Student: The target is elongation factor P from the Wolbachia of Brugia malayi: MAERANDIRPGQVLEHNGGLFLVVSIMHTQPGKGGAYIQAEMKNIKTGAKLYERFRSDATIRRAILDEEEYIYLFTEGNIVNLMHPSNYEQITINLDLLEEKKIYLQDNMRIKVVTYQDKIIFAHVPDYVRLTVKETESFIKGQTITSSYKPAVLENGMRINVPQFIKEEDKIVVYTPDDSYYERVKE

The starting minibinder is: MSLKSRKKFVGDLRKHVGNLIAKMKNKQLKKALAYVAGHAVKQIKKGNAKLVIGVVKAIRIVISHVEITEETKKPLKELKSLLKVIEEDAKKN

Backbone model:
Amino acid sequence: MAERANDIRPGQVLEHNGGLFLVVSIMHTQPGKGGAYIQAEMKNIKTGAKLYERFRSDATIRRAILDEEEYIYLFTEGNIVNLMHPSNYEQITINLDLLEEKKIYLQDNMRIKVVTYQDKIIFAHVPDYVRLTVKETESFIKGQTITSSYKPAVLENGMRINVPQFIKEEDKIVVYTPDDSYYERVKE
Amino acid sequence: MSLKSRKKFVGDLRKHVGNLIAKMKNKQLKKALAYVAGHAVKQIKKGNAKLVIGVVKAIRIVISHVEITEETKKPLKELKSLLKVIEEDAKKN
């Protein structure tokens, strides 16, 4: 699909130089005279190689048409992640490496978003919000002077994150998975 | 998992999965159940307790989608009971 460079956003995939490139970050620049530019940090999906490109804001670019589908996580064996579609029950497999460091979030029955380009799987994502139980954290003692709004915690999956001072062991929390941050405490 | 328990579990699992599959209607769901059950048999034979627990949980997920009918009610109940026994045995190891 042809689009203008000014409309490029991080997370989009471009058809560029005969390959597919994930837009990692962008910067809009306006030098004094000469028009606006988009500076794009991109990553070749196949090779992982970084590419830095500069586009005029009005340049024509080609955005890849992607399909997204959610699958239920069943189990992992070695490096193979087994998934099942929630309504038609089609089974697929993905390589565990597609999840990179986010594989730490995998839970039974989790919805995994699988992204395909022309029937080839190119990405897989865990949900943006995942519920996890706090295993370890320092207790808040009433009357103690608190100089930080957050404290370290260890979650059931082994992750270390910072949580608000009112969080205690065995509390359930929601984590924002894109940046591994505390989002909220789970209400009853 | 003892060798004796593993042989019994494999036989029982094949029997109860087969009984359930025979009563199911959805072709893709039958394929999913057969697939995860086959992996469970493999891991039970190997005695790999961690993986046995994982594939038992996967079977539970798959069968939670099976429509409860007069024909599937008993096979579902029997399979669920067996899965509990297998999982408890795997946790001892």

Every structure and binding effect we discuss is computed, not measured.

What happens with the binder mutations p.Ala32Ser in helix 2 and p.Ile61Phe in helix 3?

Tutor: Neither old residue has assignable contacts, because the starting binder cannot be placed reliably on the target. Predicted binding is weaker, so the start remains the incumbent, our best design so far. The variant's placement is also uncertain, leaving the loss unexplained.

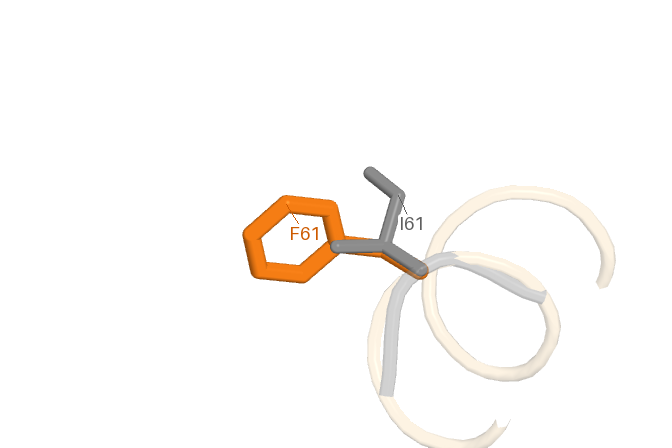
The binder's p.Ile61Phe, with the old side chain in gray overlaid on the new in orange; target residues, otherwise blue, are too distant to draw. Only one of the repeated predictions is pictured each time, with dashes for its possible hydrogen bonds; the text counts only contacts that most of the models share.

Student: And p.Ala32Ser alone?

Tutor: From the same uncertain start, this gives a large predicted gain and becomes the incumbent. Ser32 hydrogen-bonds to the backbone of target Tyr89 and rests against target Gln91, so its small hydroxyl may help settle the helix. The comparison also shows that Phe61 is harmful alongside Ser32, perhaps through its bulk.

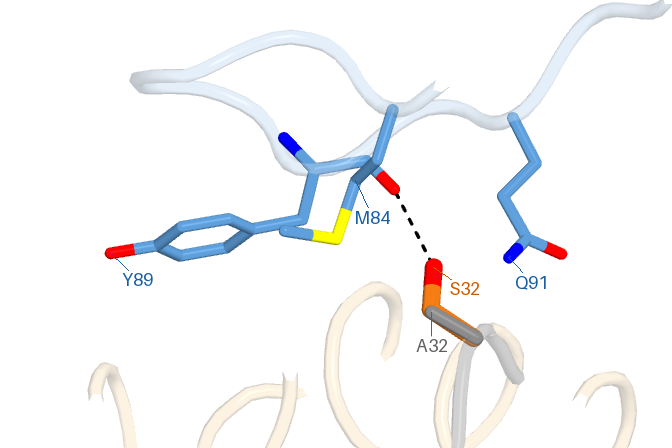
p.Ala32Ser with target Met84, Tyr89 and Gln91.

Student: What about p.Val36Ile in helix 2?

Tutor: Val36 lies against target Phe75. The mutation is predicted to diminish binding greatly, and no dependable complex emerges. Isoleucine adds just one carbon, which suggests a tight fit beside that ring.

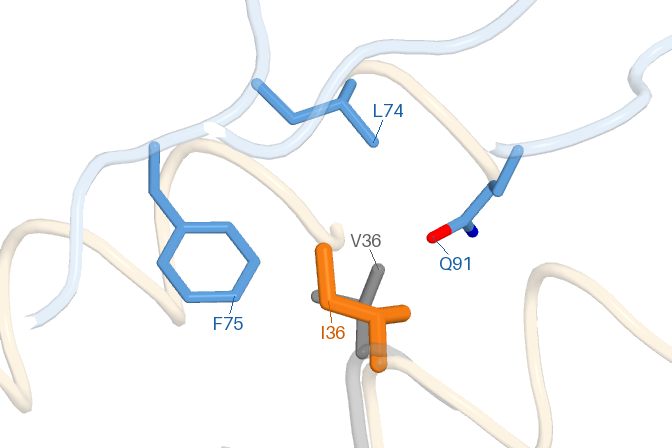
p.Val36Ile with target Leu74, Phe75 and Gln91.

Student: How does p.Ala58Leu in helix 3 fare?

Tutor: Ala58 sits against Leu74 and Phe75 on a target strand. Predicted binding is far weaker, with no reliable docking. Alanine probably lets the helix approach more closely than leucine can.

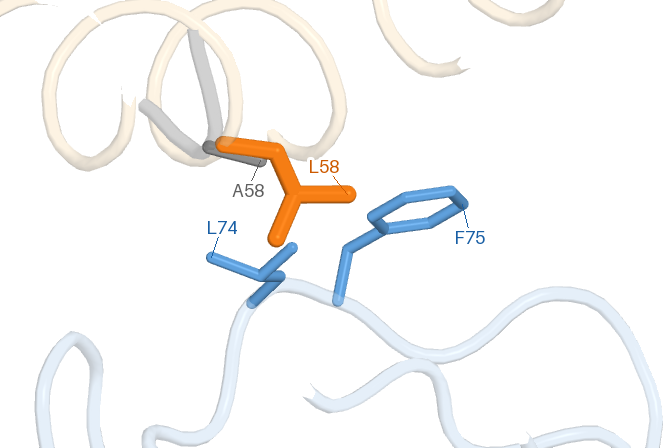
p.Ala58Leu overlaid on the incumbent complex, with target Leu74 and Phe75.

Student: Suppose we combine p.Asn26Tyr in a loop with p.Val36His, p.Lys42Arg and p.Gln43Asp in helix 2?

Tutor: Asn26 touches target Tyr89 and Val36 target Phe75, while Lys42 forms a salt bridge and Gln43 a hydrogen bond with target Glu77. The result is a large predicted loss, and the interface becomes uncertain. Asp43 might repel that glutamate and His36 might crowd the phenylalanine, but their effects are not separated.

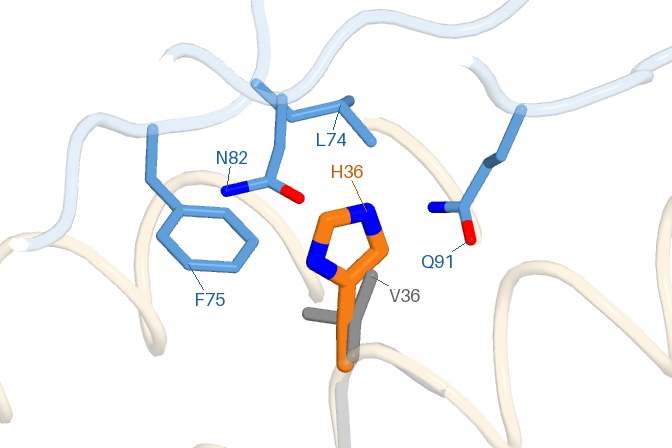
p.Val36His overlaid on the incumbent complex, with target Leu74, Phe75, Asn82 and Gln91.

Student: What does p.Leu51Met do in helix 3?

Tutor: Leu51 only grazes target Thr76. The change is predicted to boost binding and joins Ser32 in the incumbent. Met51 lies against target Glu77, plausibly because its longer, unbranched chain reaches the glutamate's carbon stem.

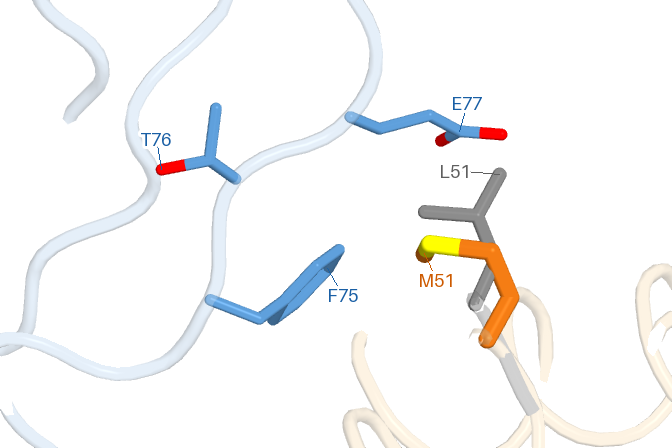
p.Leu51Met with target Phe75, Thr76 and Glu77.

Student: And p.Gln28Phe in helix 2, with p.Gly54Leu, p.Ile61Met and p.Val62Trp in helix 3?

Tutor: Gln28 contacts target Tyr89 and Glu90, and Gly54 brushes target Phe75. Ile61 meets target Leu74, Asp108 and Asn109, while Val62 meets target Leu74 and Met84. By the model, this variant is far less likely to bind and has no trustworthy placement. Larger side chains, especially tryptophan, may overfill the hydrophobic patch, though no single culprit is established.

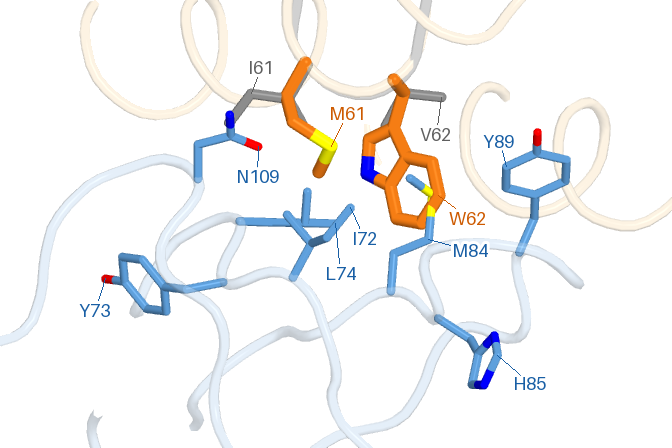
p.Ile61Met and p.Val62Trp overlaid on the incumbent complex, with target residues including Leu74, Met84, Tyr89 and Asn109.

Student: What about p.Lys57Tyr in helix 3?

Tutor: Lys57 rests on Asp108 in a target loop and forms a salt bridge with it. Predicted binding is much weaker, and the docking becomes unreliable. A rigid, neutral ring probably suits that carboxylate less than a flexible, positive chain.

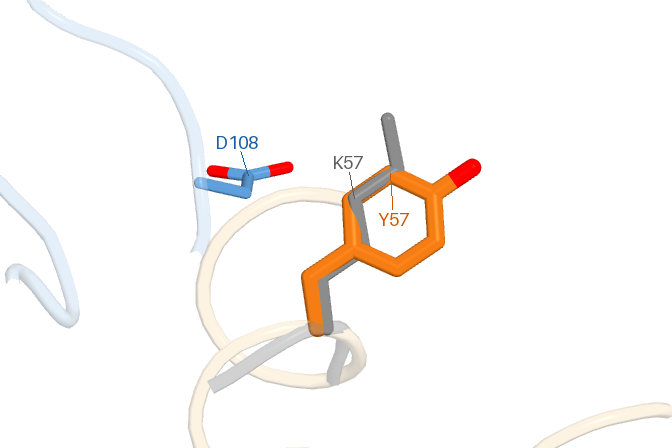
p.Lys57Tyr overlaid on the incumbent complex, with target Asp108.

Student: And p.Lys57Arg with p.Ser64Ala, in the same helix?

Tutor: Lys57 has that salt bridge, while Ser64 has no consistent target partner. Together they bring a predicted gain, and both carry forward. Arg57 touches target Asp108 without a salt bridge, and Ala64 still lacks a partner, so the contacts don't explain it. Alanine may stabilize the helix while arginine preserves the charge.

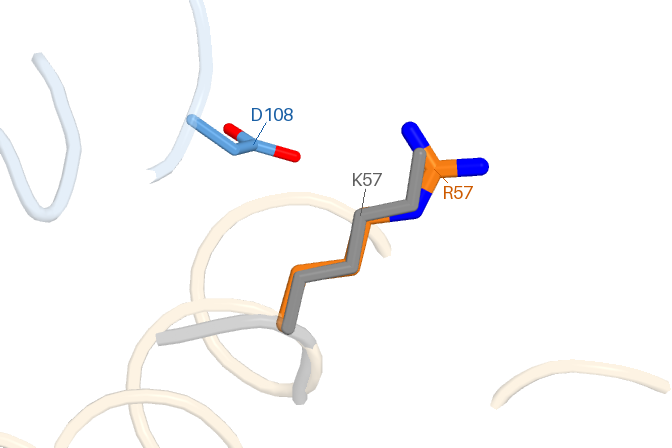
p.Lys57Arg with target Asp108.

Student: What comes of p.Tyr35Gly in helix 2, plus p.Gly54Ser, p.Val55Ala and p.Ala58Leu in helix 3?

Tutor: Tyr35 hydrogen-bonds to target Asn82 and leans on target Gln91. Gly54 skims target Leu74 and Phe75, Ala58 packs against both, and Val55 meets that phenylalanine. A large predicted loss follows, with no credible arrangement of the complex. Leu58 is already damaging alone in an earlier background, and trimming Tyr35 and Val55 may remove useful packing too.

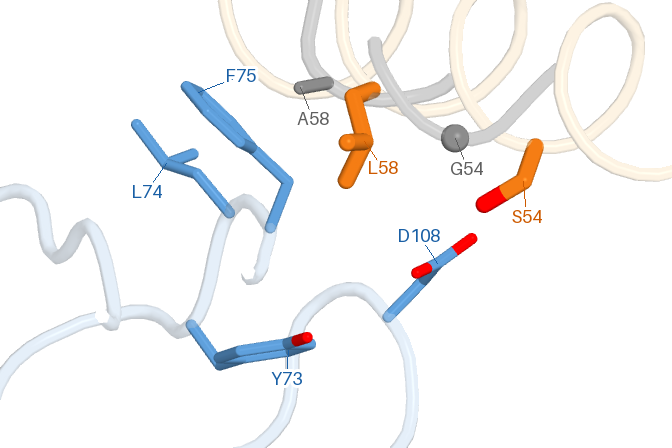
p.Ala58Leu and p.Gly54Ser with target Tyr73, Leu74, Phe75 and Asp108.

Student: How about p.Ile21Glu in helix 1, p.Ser32Ala and p.His39Ser in helix 2, and p.Gly54Lys?

Tutor: Ile21 has no lasting target contact, and Ser32 bonds to target Tyr89's backbone. His39 touches target Phe75 and hydrogen-bonds to target Glu77, while Gly54 skims target Leu74 and Phe75. Predicted binding is stronger, so all four enter the incumbent.

Glu21 still has no steady partner, Ala32 rests on target Gln91, and Ser39 contacts target Phe75, which Lys54 only brushes. Binder Tyr35 gains contact with that ring as binder Val36 loses it. With hydrogen bonds lost, the contacts offer no clear explanation, but serine at binder position 32 is evidently dispensable in this background.

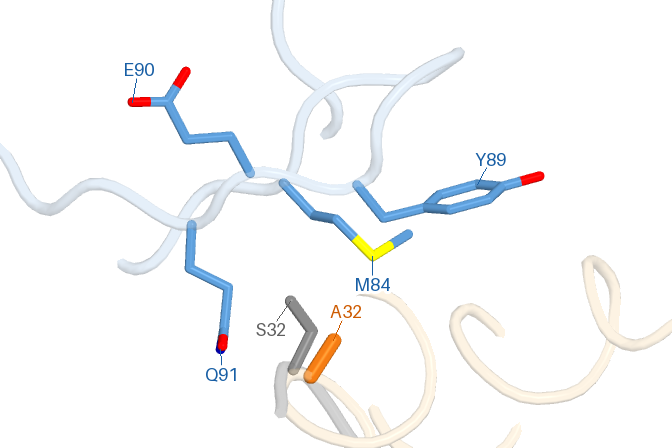
p.Ser32Ala with target Met84, Tyr89, Glu90 and Gln91.

Student: What does p.Ser39Asn do?

Tutor: Ser39 touches target Phe75. Predicted binding is essentially unchanged, so the incumbent keeps serine. Asn39 retains that contact and adds a hydrogen bond to target Glu77, whose benefit may be offset by the cost of shedding water.

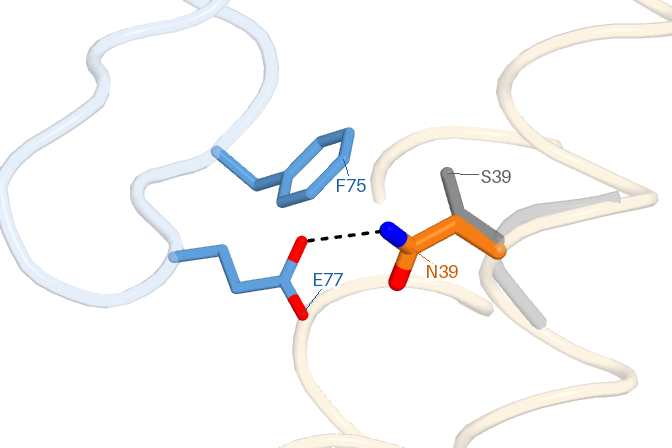
p.Ser39Asn with target Phe75 and Glu77.

Student: And p.Tyr35Ile with p.Ala58Gln?

Tutor: Tyr35 lies against target Phe75, Asn82 and Gln91, hydrogen-bonding to the asparagine, and Ala58 meets target Leu74 and Phe75. The pair is predicted to diminish binding sharply.

Ile35 loses target Asn82 and Gln58 loses target Leu74, though their other contacts persist. Binder Gln43 and Met51 part from target Glu77, and binder Val55 from target Phe75. Binder Val36 regains that ring, and binder Gln28 gains a backbone hydrogen bond with target Gln91. This looks like a shifted interface, possibly pushed by the larger residue at 58.

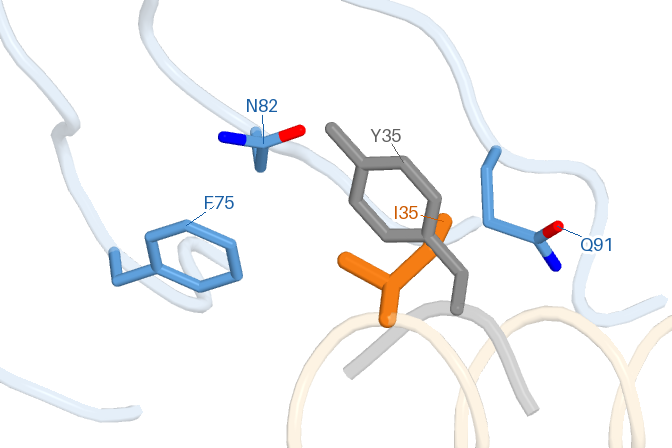
p.Tyr35Ile with target Phe75, Asn82 and Gln91.

Student: What happens with p.Ala32Asn, p.Met51Asn, p.Arg57Asn and p.Ile61Val?

Tutor: Ala32 contacts target Gln91 and Met51 target Glu77. Arg57 now only grazes target Asp108, while Ile61 meets target Leu74, Asp108 and Asn109. The model finds this variant much less likely to bind and cannot position it reliably. Shorter side chains along helix 3 may sacrifice packing, and asparagine tends to destabilize helices, but the causes are entangled.

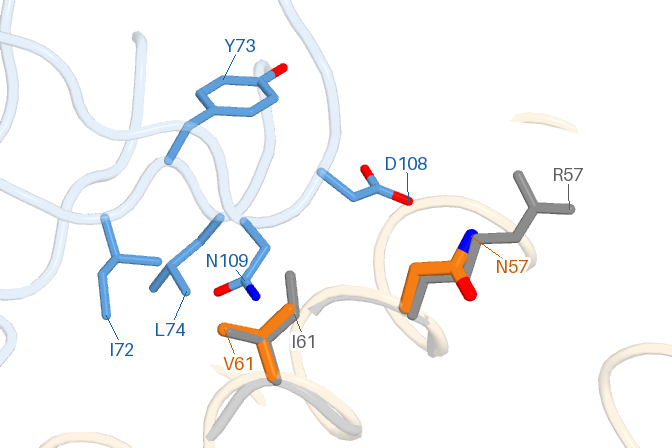
p.Ile61Val and p.Arg57Asn overlaid on the incumbent complex, with target residues including Leu74, Asp108 and Asn109.

Student: What about p.Asn26Ser, p.Gln28Phe, p.Lys31Met and p.Val62Ala?

Tutor: Asn26 and Gln28 rest against target Tyr89, Lys31 in helix 2 brushes target Gln91, and Val62 contacts target Leu74 and Met84. Predicted binding is far weaker. Phe28 and Met31 keep much the same contacts, but Ser26 only grazes the tyrosine, and Ala62 loses target Leu74 and scarcely reaches target Met84. Thinner packing at binder positions 26 and 62 is a plausible cause, though neither mutation is isolated.

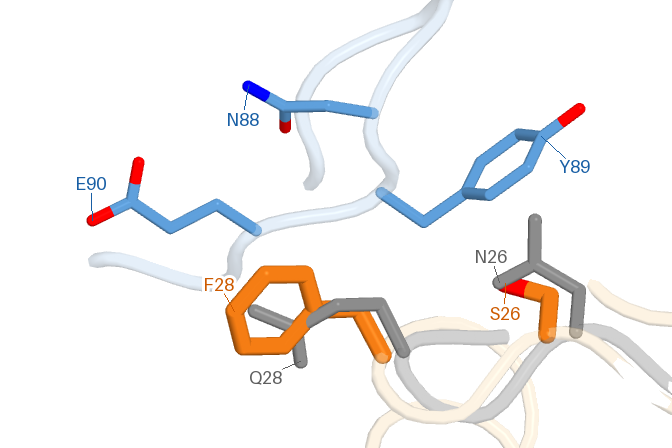
p.Gln28Phe and p.Asn26Ser with target Asn88, Tyr89 and Glu90.

Student: Which design comes out best overall?

Tutor: The incumbent carrying p.Ile21Glu, p.His39Ser, p.Leu51Met, p.Gly54Lys, p.Lys57Arg and p.Ser64Ala, with position 32 back to alanine. Its predicted binding is far stronger than the start's, and its interface is modelled with confidence.

Its sequence is: MSLKSRKKFVGDLRKHVGNLEAKMKNKQLKKALAYVAGSAVKQIKKGNAKMVIKVVRAIRIVIAHVEITEETKKPLKELKSLLKVIEEDAKKN

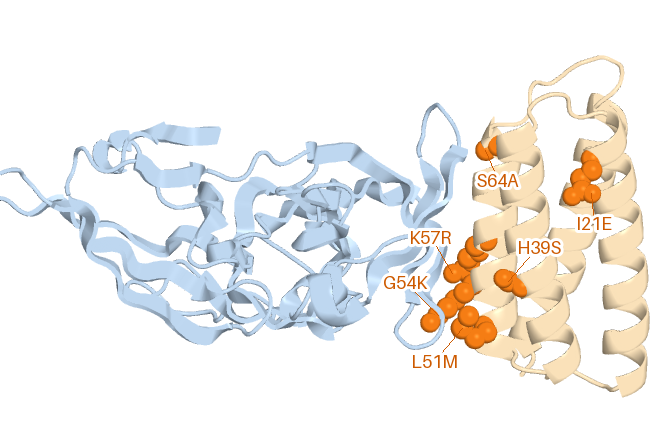
The final complex, with the target pale blue, the binder pale orange and side chains that differ from the start as orange spheres.

Student: So what does this target want from a binder?

Tutor: The predictions favor two helices fitted closely against the target's strands. Target Leu74, Phe75 and Met84 take compact hydrophobic side chains from helix 3: Val55, Ala58, Ile61 and Val62. From helix 2, Tyr35 offers a ring for packing and a hydroxyl suited to target Asn82, beside a small alanine or serine at 32. Binder Asn26, Gln28, Leu29 and His65 gather around target Tyr89.

Target Glu77 is met by the binder's positive Lys42, hydrogen-bonding Gln43 and flexible Met51, although another hydrogen bond from position 39 brings no predicted gain. Near target Asp108, the predictions favor lysine or arginine at binder position 57.

They disfavor enlarging binder Val36 or Ala58, or introducing Tyr57 or Phe61. Less certainly, since the evidence comes from combined mutations, they also disfavor shrinking binder Tyr35 or Val62, or placing an acid opposite target Glu77.